# Nanobody swaps against a Pseudomonas HigA antitoxin

Target, a HigA family addiction module antitoxin from Pseudomonas: MSRIGMRPIHPGEILSEEFLKPLGMTTEALARSLNETEAEIGDVVSQQAGVSAGLAKKLSIQLNTTPEFWLNLQSSFDLRTAQIERG

Starting nanobody (numbered sequentially along the chain): QVQLQESGGGLVQPGGSLRLSCAASGDVFNIFSVGWYRQAPGHQRELVAVKIGAGLTSYTESVKGRFTISRDNARKMVYLQMNSLKPEDTAVYYCNARELDIDDGDVYRGDYWGQGTQVTVSS

Predicted structure:
């Protein structure tokens, strides 16, 4: 059964809305803790870049998740985006 | 669908303690995070405490060391233990639960709120 009204949810939205905002953490603070640039983390949060396997591992350590949490979010986004583009 | 009902608010003297309870009903299996927010008259609702996923917690600075959020999944309860209460803690306190379910190519989100419970710390 198709789910009416569902849109693809980018991992950056989850990072921003479910972690950074509730924790009061800036993209700069997260980037610093991960030894990544603010631009790289900002691109994920602004949904201009996905979560790589390397970043998923770093996020999992810092945010107390599994790496699979982030990889599954990315795969779900890619799958749903591809489905919508094909119609 | 999740429903939340707060209890445990009331009038307390400065330095006193209260324990707020939040009873959750409905399908709570996919609740990813729980939190407490508060709103004083004329102010925006602000975060007090949040517990995300497996136990990552955060508290607003003014309550650190005094307030503790906890969750009892078996009883479907969320608690806020408030110690060393101050007049500036006076507010309506709201329980929040956020749903996150990743199901085979789909991501579901939900955001649920209680109706609030008044906490008043007398001067």
């Amino acid at each position: 059964m198709s789910r009416i009204g569902m849109r693809p949810i980018h991992p950056g939205e989850i990072l921003s809305e479910e972690f950074l905002k509730p924790l009061g953490m800036t993209t700069e603070a997260l980037a610093r803790s991960l030894n990544e640039t603010e631009a790289e983390i900002g691109d994920v949060v602004s949904q201009q870049a996905g979560v790589s396997a390397g970043l998923a591992k770093k996020l999992s350590i810092q945010l107390n998740t599994t790496p699979e949490f982030w990889l599954n979010l990315q795969s779900s986004f890619d799958l749903r985006t591809a489905q919508i583009e094909r119609g | 669908q999740v429903q939340l009902q707060e209890s445990g608010g009331g009038l307390v003297q400065p330095g006193g303690s209260l324990r707020l309870s939040c009873a959750a009903s409905g399908d709570v299996f996919n609740i990813f995070s729980v939190g407490w927010y508060r709103q004083a008259p004329g102010h925006q609702r602000e975060l007090v405490a949040v517990k995300i996923g497996a136990g990552l917690t955060s508290y607003t600075e003014s309550v650190k060391g005094r307030f503790t959020i906890s969750r009892d999944n078996a009883r479907k309860m969320v608690y806020l233990q408030m110690n060393s209460l101050k007049p500036e803690d006076t507010a309506v306190y709201y329980c929040n639960a956020r749903e996150l379910d990743i199901d085979d190519g789909d991501v579901y989100r939900g955001d649920y709120w209680g109706q609030g419970t008044q906490v008043t710390v007398s001067s």

All structures and binding changes described here came from computer prediction, not from lab measurement.

## The CDRs along the target's Glu13 to Leu23 stretch

S58M/R109K was predicted to be strongly deleterious. In CDR2, Met58 lay against target Leu23 as serine had. In CDR3, Lys109 kept arginine's salt bridges to target Glu13 and Glu18 but lost its packing on Ile9 and Ile14, while binder Phe32 shifted from target Phe69 toward Glu18. Lost nonpolar contact may explain the drop, though neither swap was tested alone. The starting design remained the reference.

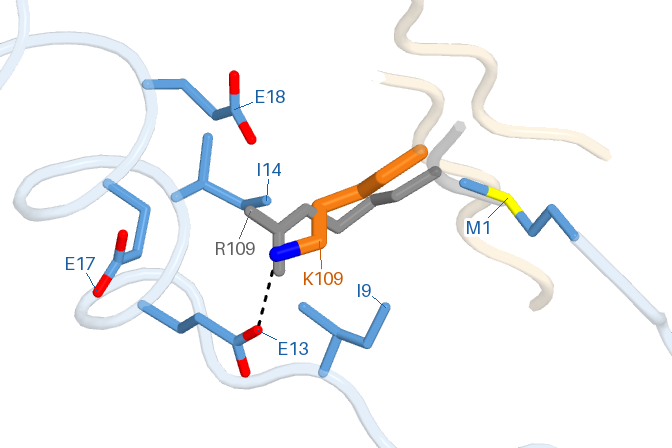
R109K near target Ile9, Glu13, Ile14 and Glu18, with the old side chain gray, the new one orange and target residues blue. Here and below, any dashes link polar atoms that lie close in one sampled model; only those that persist from model to model count as bonds in the text.

S58K was computed to be neutral. Lys58 still touched target Leu23 and added a hydrogen bond to its backbone, and binder Gly105 gained a backbone hydrogen bond to target Arg80. There seemed to be room for a long side chain but little reward, and Ser58 stayed.

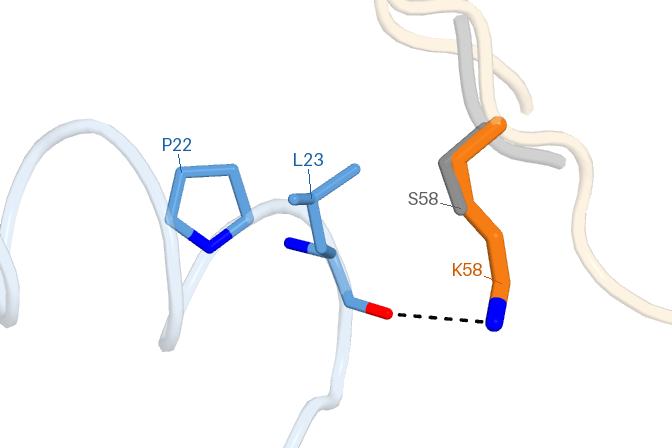
S58K beside target Pro22 and Leu23.

With F32L/I52V, predicted affinity increased, and this variant became the reference. In CDR1, Leu32 kept target Phe19 and traded Phe69 for Glu18. In CDR2, Val52 held target Phe19 and Leu23 but let go of Pro22. The backbone of binder Gly105 gained a hydrogen bond to target Ser76, while binder Tyr108 lost one to Arg3. Smaller hydrophobic side chains may have let the nanobody settle better, but the credit belongs to the pair.

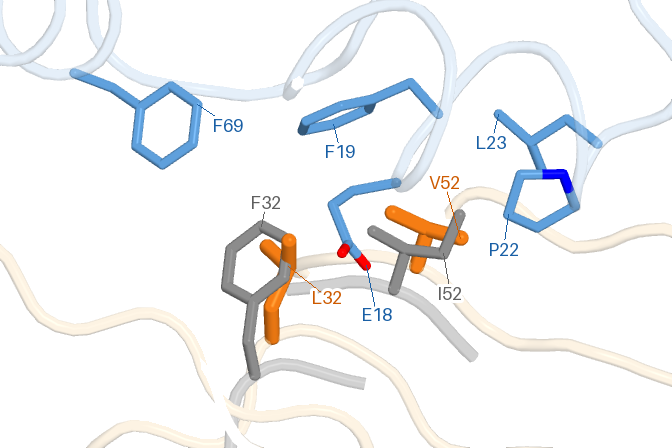
F32L and I52V among target Glu18, Phe19, Pro22, Leu23 and Phe69.

S33R left predicted affinity about the same and was not kept. Ser33 in CDR1 had no steady contact, whereas arginine formed a salt bridge with target Glu18 and leaned on Pro22. Binder Arg98 and Arg109 already paired with that glutamate, so more positive charge may have been redundant.

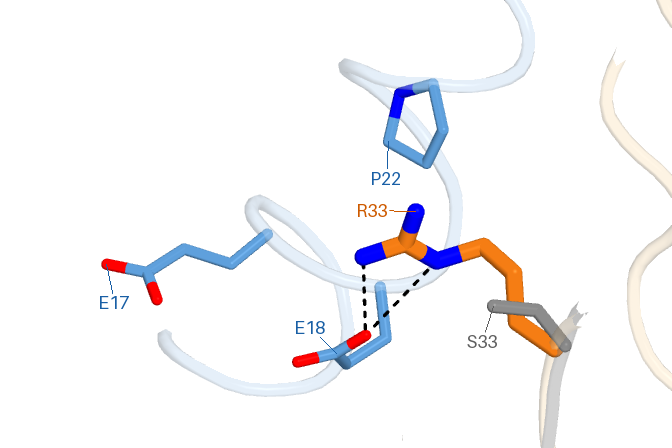
S33R near target Glu17, Glu18 and Pro22.

## CDR3 and the target's N-terminus and helices

Y108F was predicted to be neutral. In the reference, Tyr108 rested on target Met1, and without the hydroxyl the ring had no steady partner. That contact apparently mattered little, and tyrosine stayed.

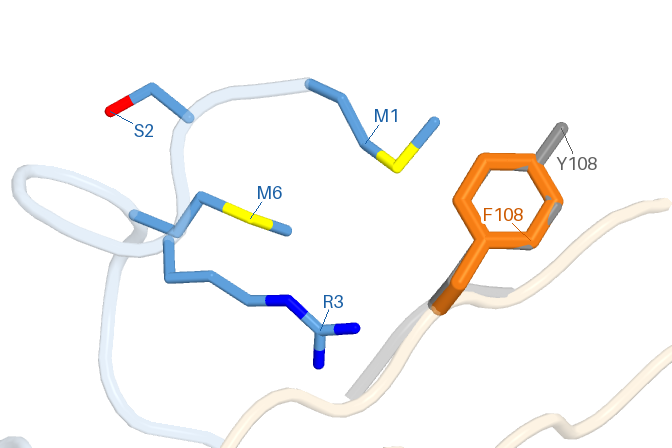
Y108F near target Met1, Ser2, Arg3 and Met6.

R109E was computed to be unfavorable and was dropped. Arg109 had sat near the like charge of target Arg7, but it also bridged to Glu13 and Glu18 and covered Ile9 and Ile14. Glutamate gave all this up and put a negative charge beside Glu13. Binder Arg98 gained packing on target Glu18, evidently too little to compensate.

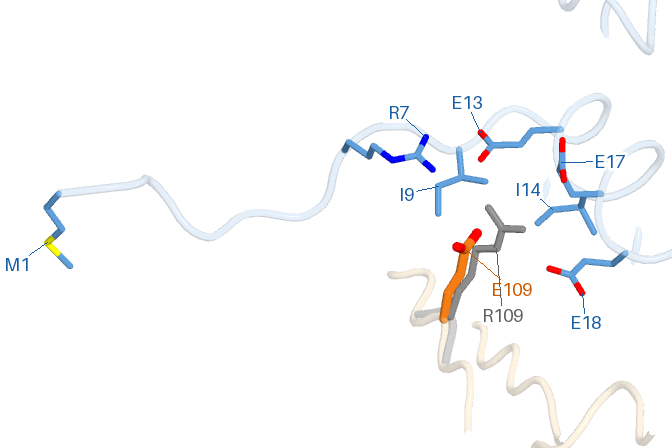
R109E among target Arg7, Ile9, Glu13, Ile14 and Glu18.

For Y108W, the predicted effect was neutral. The larger ring extended from target Met1 across Ser2, Arg3 and Met6, and binder Ile102 picked up target Phe69. Chain ends are often mobile, which could explain why covering this one earned nothing. The reference was unchanged.

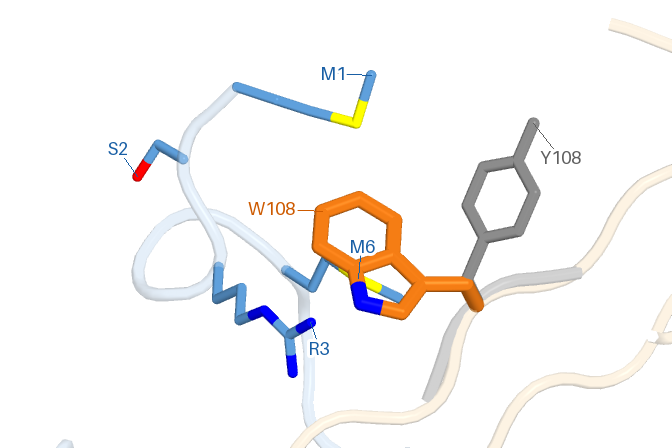
Y108W against target Met1, Ser2, Arg3 and Met6.

Predicted affinity decreased sharply with A54D/I102K, which was discarded. Ala54 in CDR2 had only grazed target Asn64, while Ile102 in CDR3 had rested on target Asn72 and Leu73. The variant could not be docked reliably, so its contacts are unknown. A charge against Leu73 is a plausible problem, but the swaps came together.

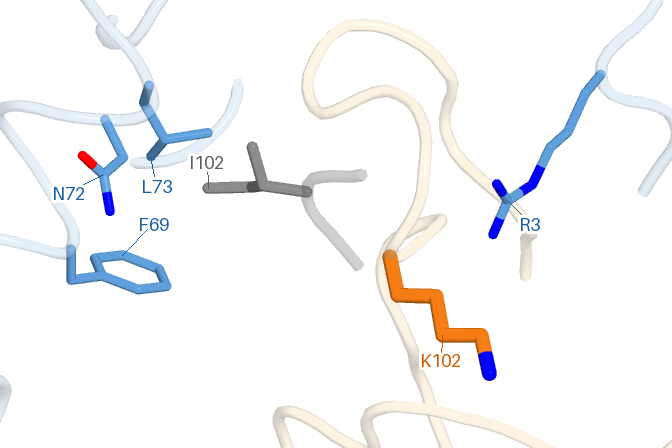
I102K near target Phe69, Asn72 and Leu73, with the variant overlaid on the earlier design's pose.

V107F was predicted to be deleterious, so valine stayed. Phenylalanine kept valine's contacts with target Ile9 and Leu73 and also reached Ser76. The contacts alone do not explain the loss, although the ring may be too bulky for this spot.

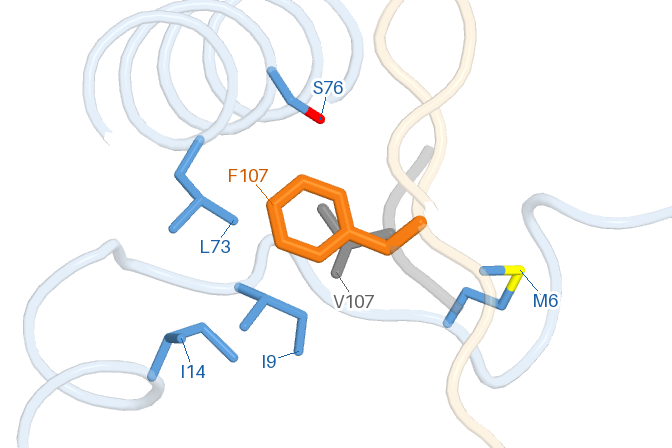
V107F among target Ile9, Leu73 and Ser76.

D104P was predicted to be beneficial and became the new reference. Asp104 had no steady partner, and proline only brushed target Ser76 and Leu79. The larger changes were elsewhere: binder Asp103 gained a backbone hydrogen bond to target Ser76, Ile102 gained packing on target Phe69, and Arg98 on target Glu18. Binder Asp106 lost its salt bridge to target Arg80, and Ser58 lost a hydrogen bond to the target's Leu23 backbone. Proline restricts the backbone, so it may have held CDR3 in a shape that fits this helix.

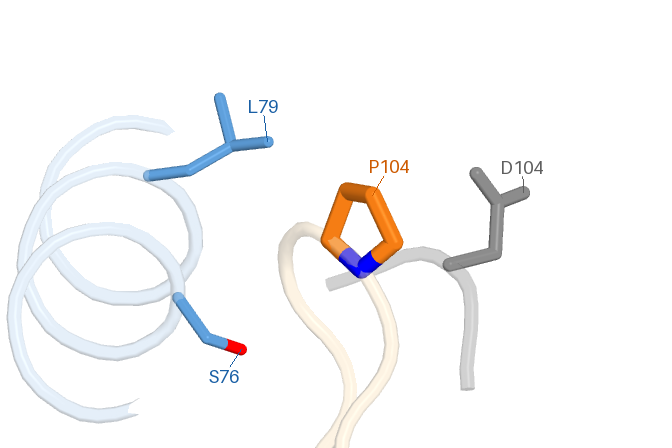
D104P next to target Ser76 and Leu79.

I102T lowered predicted affinity and was not kept. Isoleucine had nestled against target Phe69, Asn72 and Leu73, but the smaller, more polar threonine hardly reached Leu73. Binder Asp106 also lost its backbone hydrogen bond to target Ser76. This patch seems to need a sizeable hydrophobic side chain.

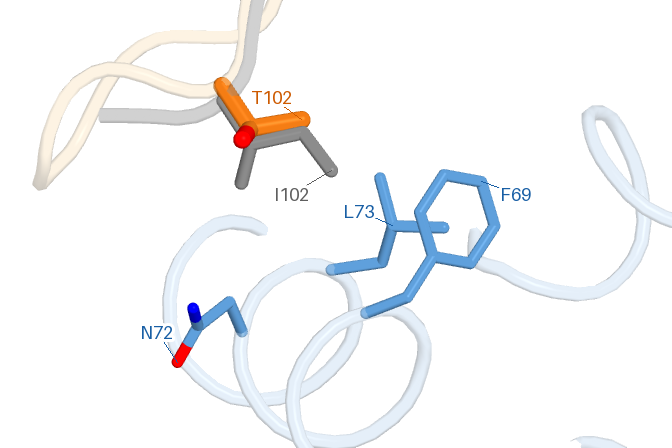
I102T facing target Phe69, Asn72 and Leu73.

## The CDR2 and CDR3 sides of the interface

A54D/D106G was computed to be neutral, and the reference stood. Asp54 skimmed target Asn64 just as alanine had. Gly106 only lightly touched target Ser76, and the backbone hydrogen bonds to it from binder positions 105 and 106 disappeared, so these seem dispensable. The tolerance of Asp54 here also points to Lys102 as the likelier problem in A54D/I102K.

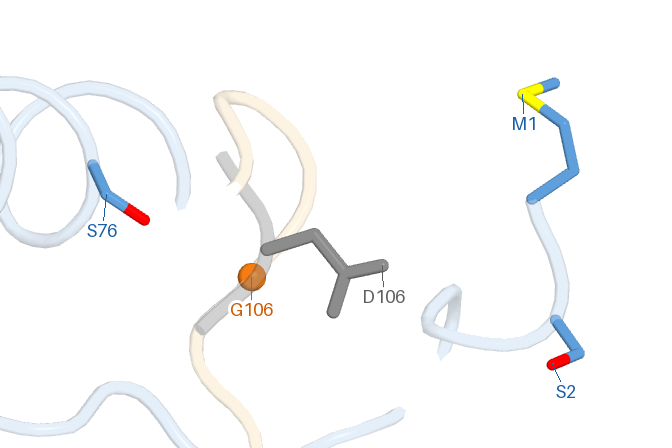
D106G with target Met1, Ser2 and Ser76.

S58E made no real difference to predicted affinity and was set aside. Glutamate lay on target Leu23, as serine did. With lysine also tolerated, charge appears to matter little at this binder position.

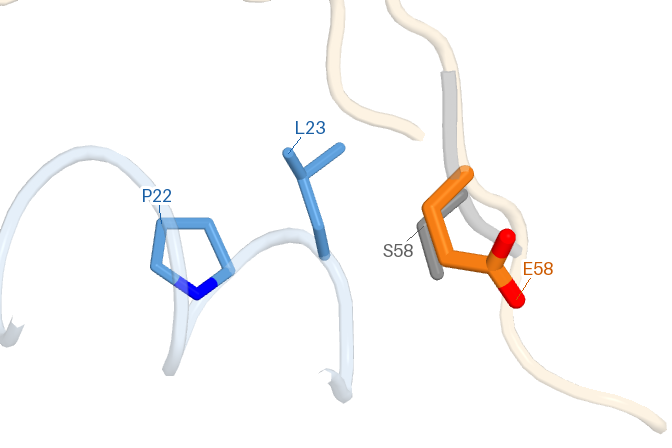
S58E beside target Pro22 and Leu23.

I102K/R109G was predicted to be highly deleterious and was dropped. No dependable pose emerged. The swaps removed the isoleucine that covered target Phe69, Asn72 and Leu73, along with the arginine that spanned target Ile9, Glu13, Ile14 and Glu18. Each position had already proved sensitive alone, so both may have contributed.

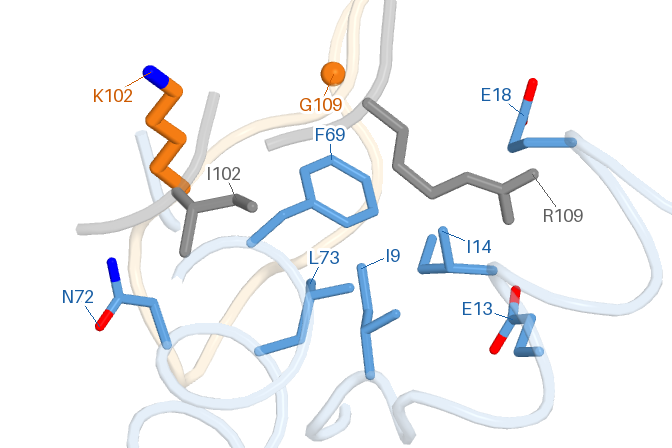
I102K and R109G near target Ile9, Glu13, Ile14, Glu18, Phe69 and Leu73, with the variant overlaid on the earlier design's pose.

The prediction for R98D was neutral. This CDR3 swap replaced a salt bridge to target Glu18 with a like-charge approach, while still packing on that residue. The contacts do not explain the tolerance, but this salt bridge apparently carried little weight. Arg98 was retained.

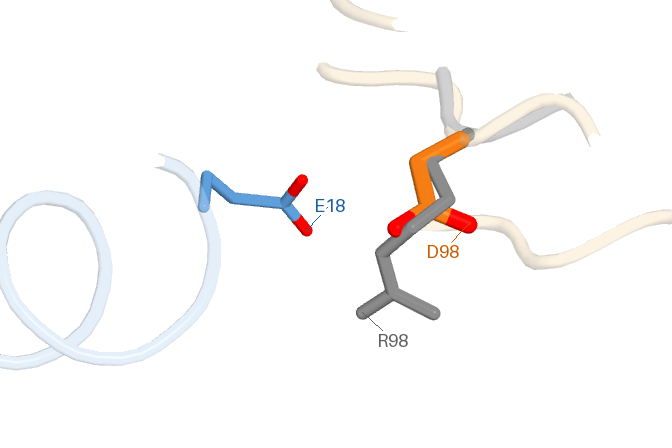
R98D next to target Glu18.

S58P/P104Q was computed to be very unfavorable and was not carried forward. Ser58 had lain on target Leu23, and Pro104 had brushed target Ser76 and Leu79, but the variant could not be placed with confidence. Proline lacks a backbone NH and may have disturbed the strand at the end of CDR2, while glutamine may have loosened CDR3. Their effects cannot be separated.

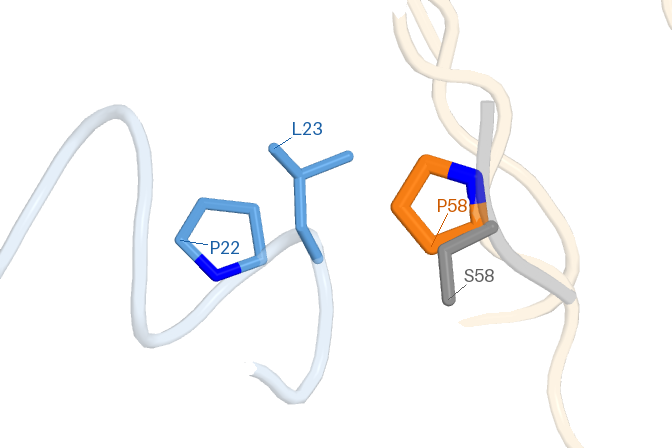
S58P near target Pro22 and Leu23, with the variant overlaid on the earlier design's pose.

V52A/S58P caused a large decrease in predicted affinity, leaving the reference in place. Ala52 kept target Leu23 but lost Phe19, and Pro58 scarcely met Leu23. Binder Val50 came off target Pro22, and Asp106 lost its backbone hydrogen bond to target Ser76. A side chain too small at 52, a distorted backbone at 58, or both could have loosened this hydrophobic patch.

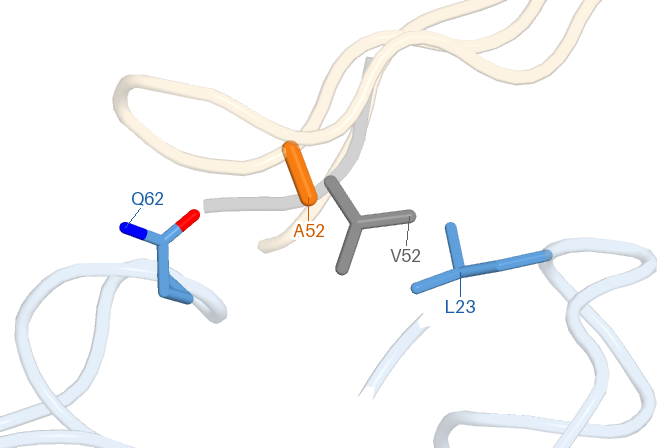
V52A near target Leu23 and Gln62, with the old binder overlaid on the new pose.

## What this target wants from a binder

The best design carried F32L/I52V/D104P. It was predicted to be far more favorable than the start, with a confidently modelled interface.

Final sequence: QVQLQESGGGLVQPGGSLRLSCAASGDVFNILSVGWYRQAPGHQRELVAVKVGAGLTSYTESVKGRFTISRDNARKMVYLQMNSLKPEDTAVYYCNARELDIDPGDVYRGDYWGQGTQVTVSS

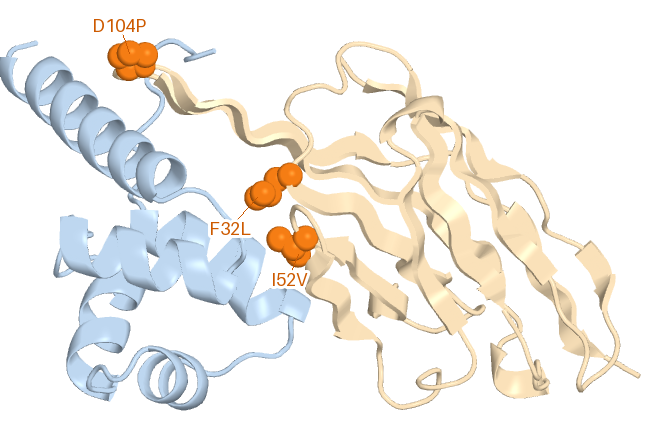
The whole final complex, with the target pale blue, the binder pale orange and side chains that differ from the start as orange spheres.

The predictions favor medium-sized aliphatic side chains on the target's hydrophobic surface. Binder Leu32, Val50, Val52 and Leu56 together covered target Phe19, Pro22, Leu23 and Leu63, and binder Leu100, Ile102 and Val107 covered target Ile9, Ile14, Phe69 and Leu73. Positions 50, 56 and 100 were never varied, so their importance is inferred from contacts alone.

They also favor arginine at binder position 109, where it combined packing with salt bridges to target Glu13 and Glu18, and proline at 104, with the neighboring backbone hydrogen bonded to target Ser76. Binder positions 33, 98 and 108 tolerated the swaps tried, as did 54 and 106 together, and 58 accepted either charge. Extra contacts with the target's N-terminus or an added salt bridge to its Glu18 brought no predicted gain.

The predictions argue against a small polar residue at binder position 102, an acid at 109 and an aromatic ring at 107. Lysine at 102, proline at 58 and alanine at 52 also look risky, although each appeared only in paired swaps.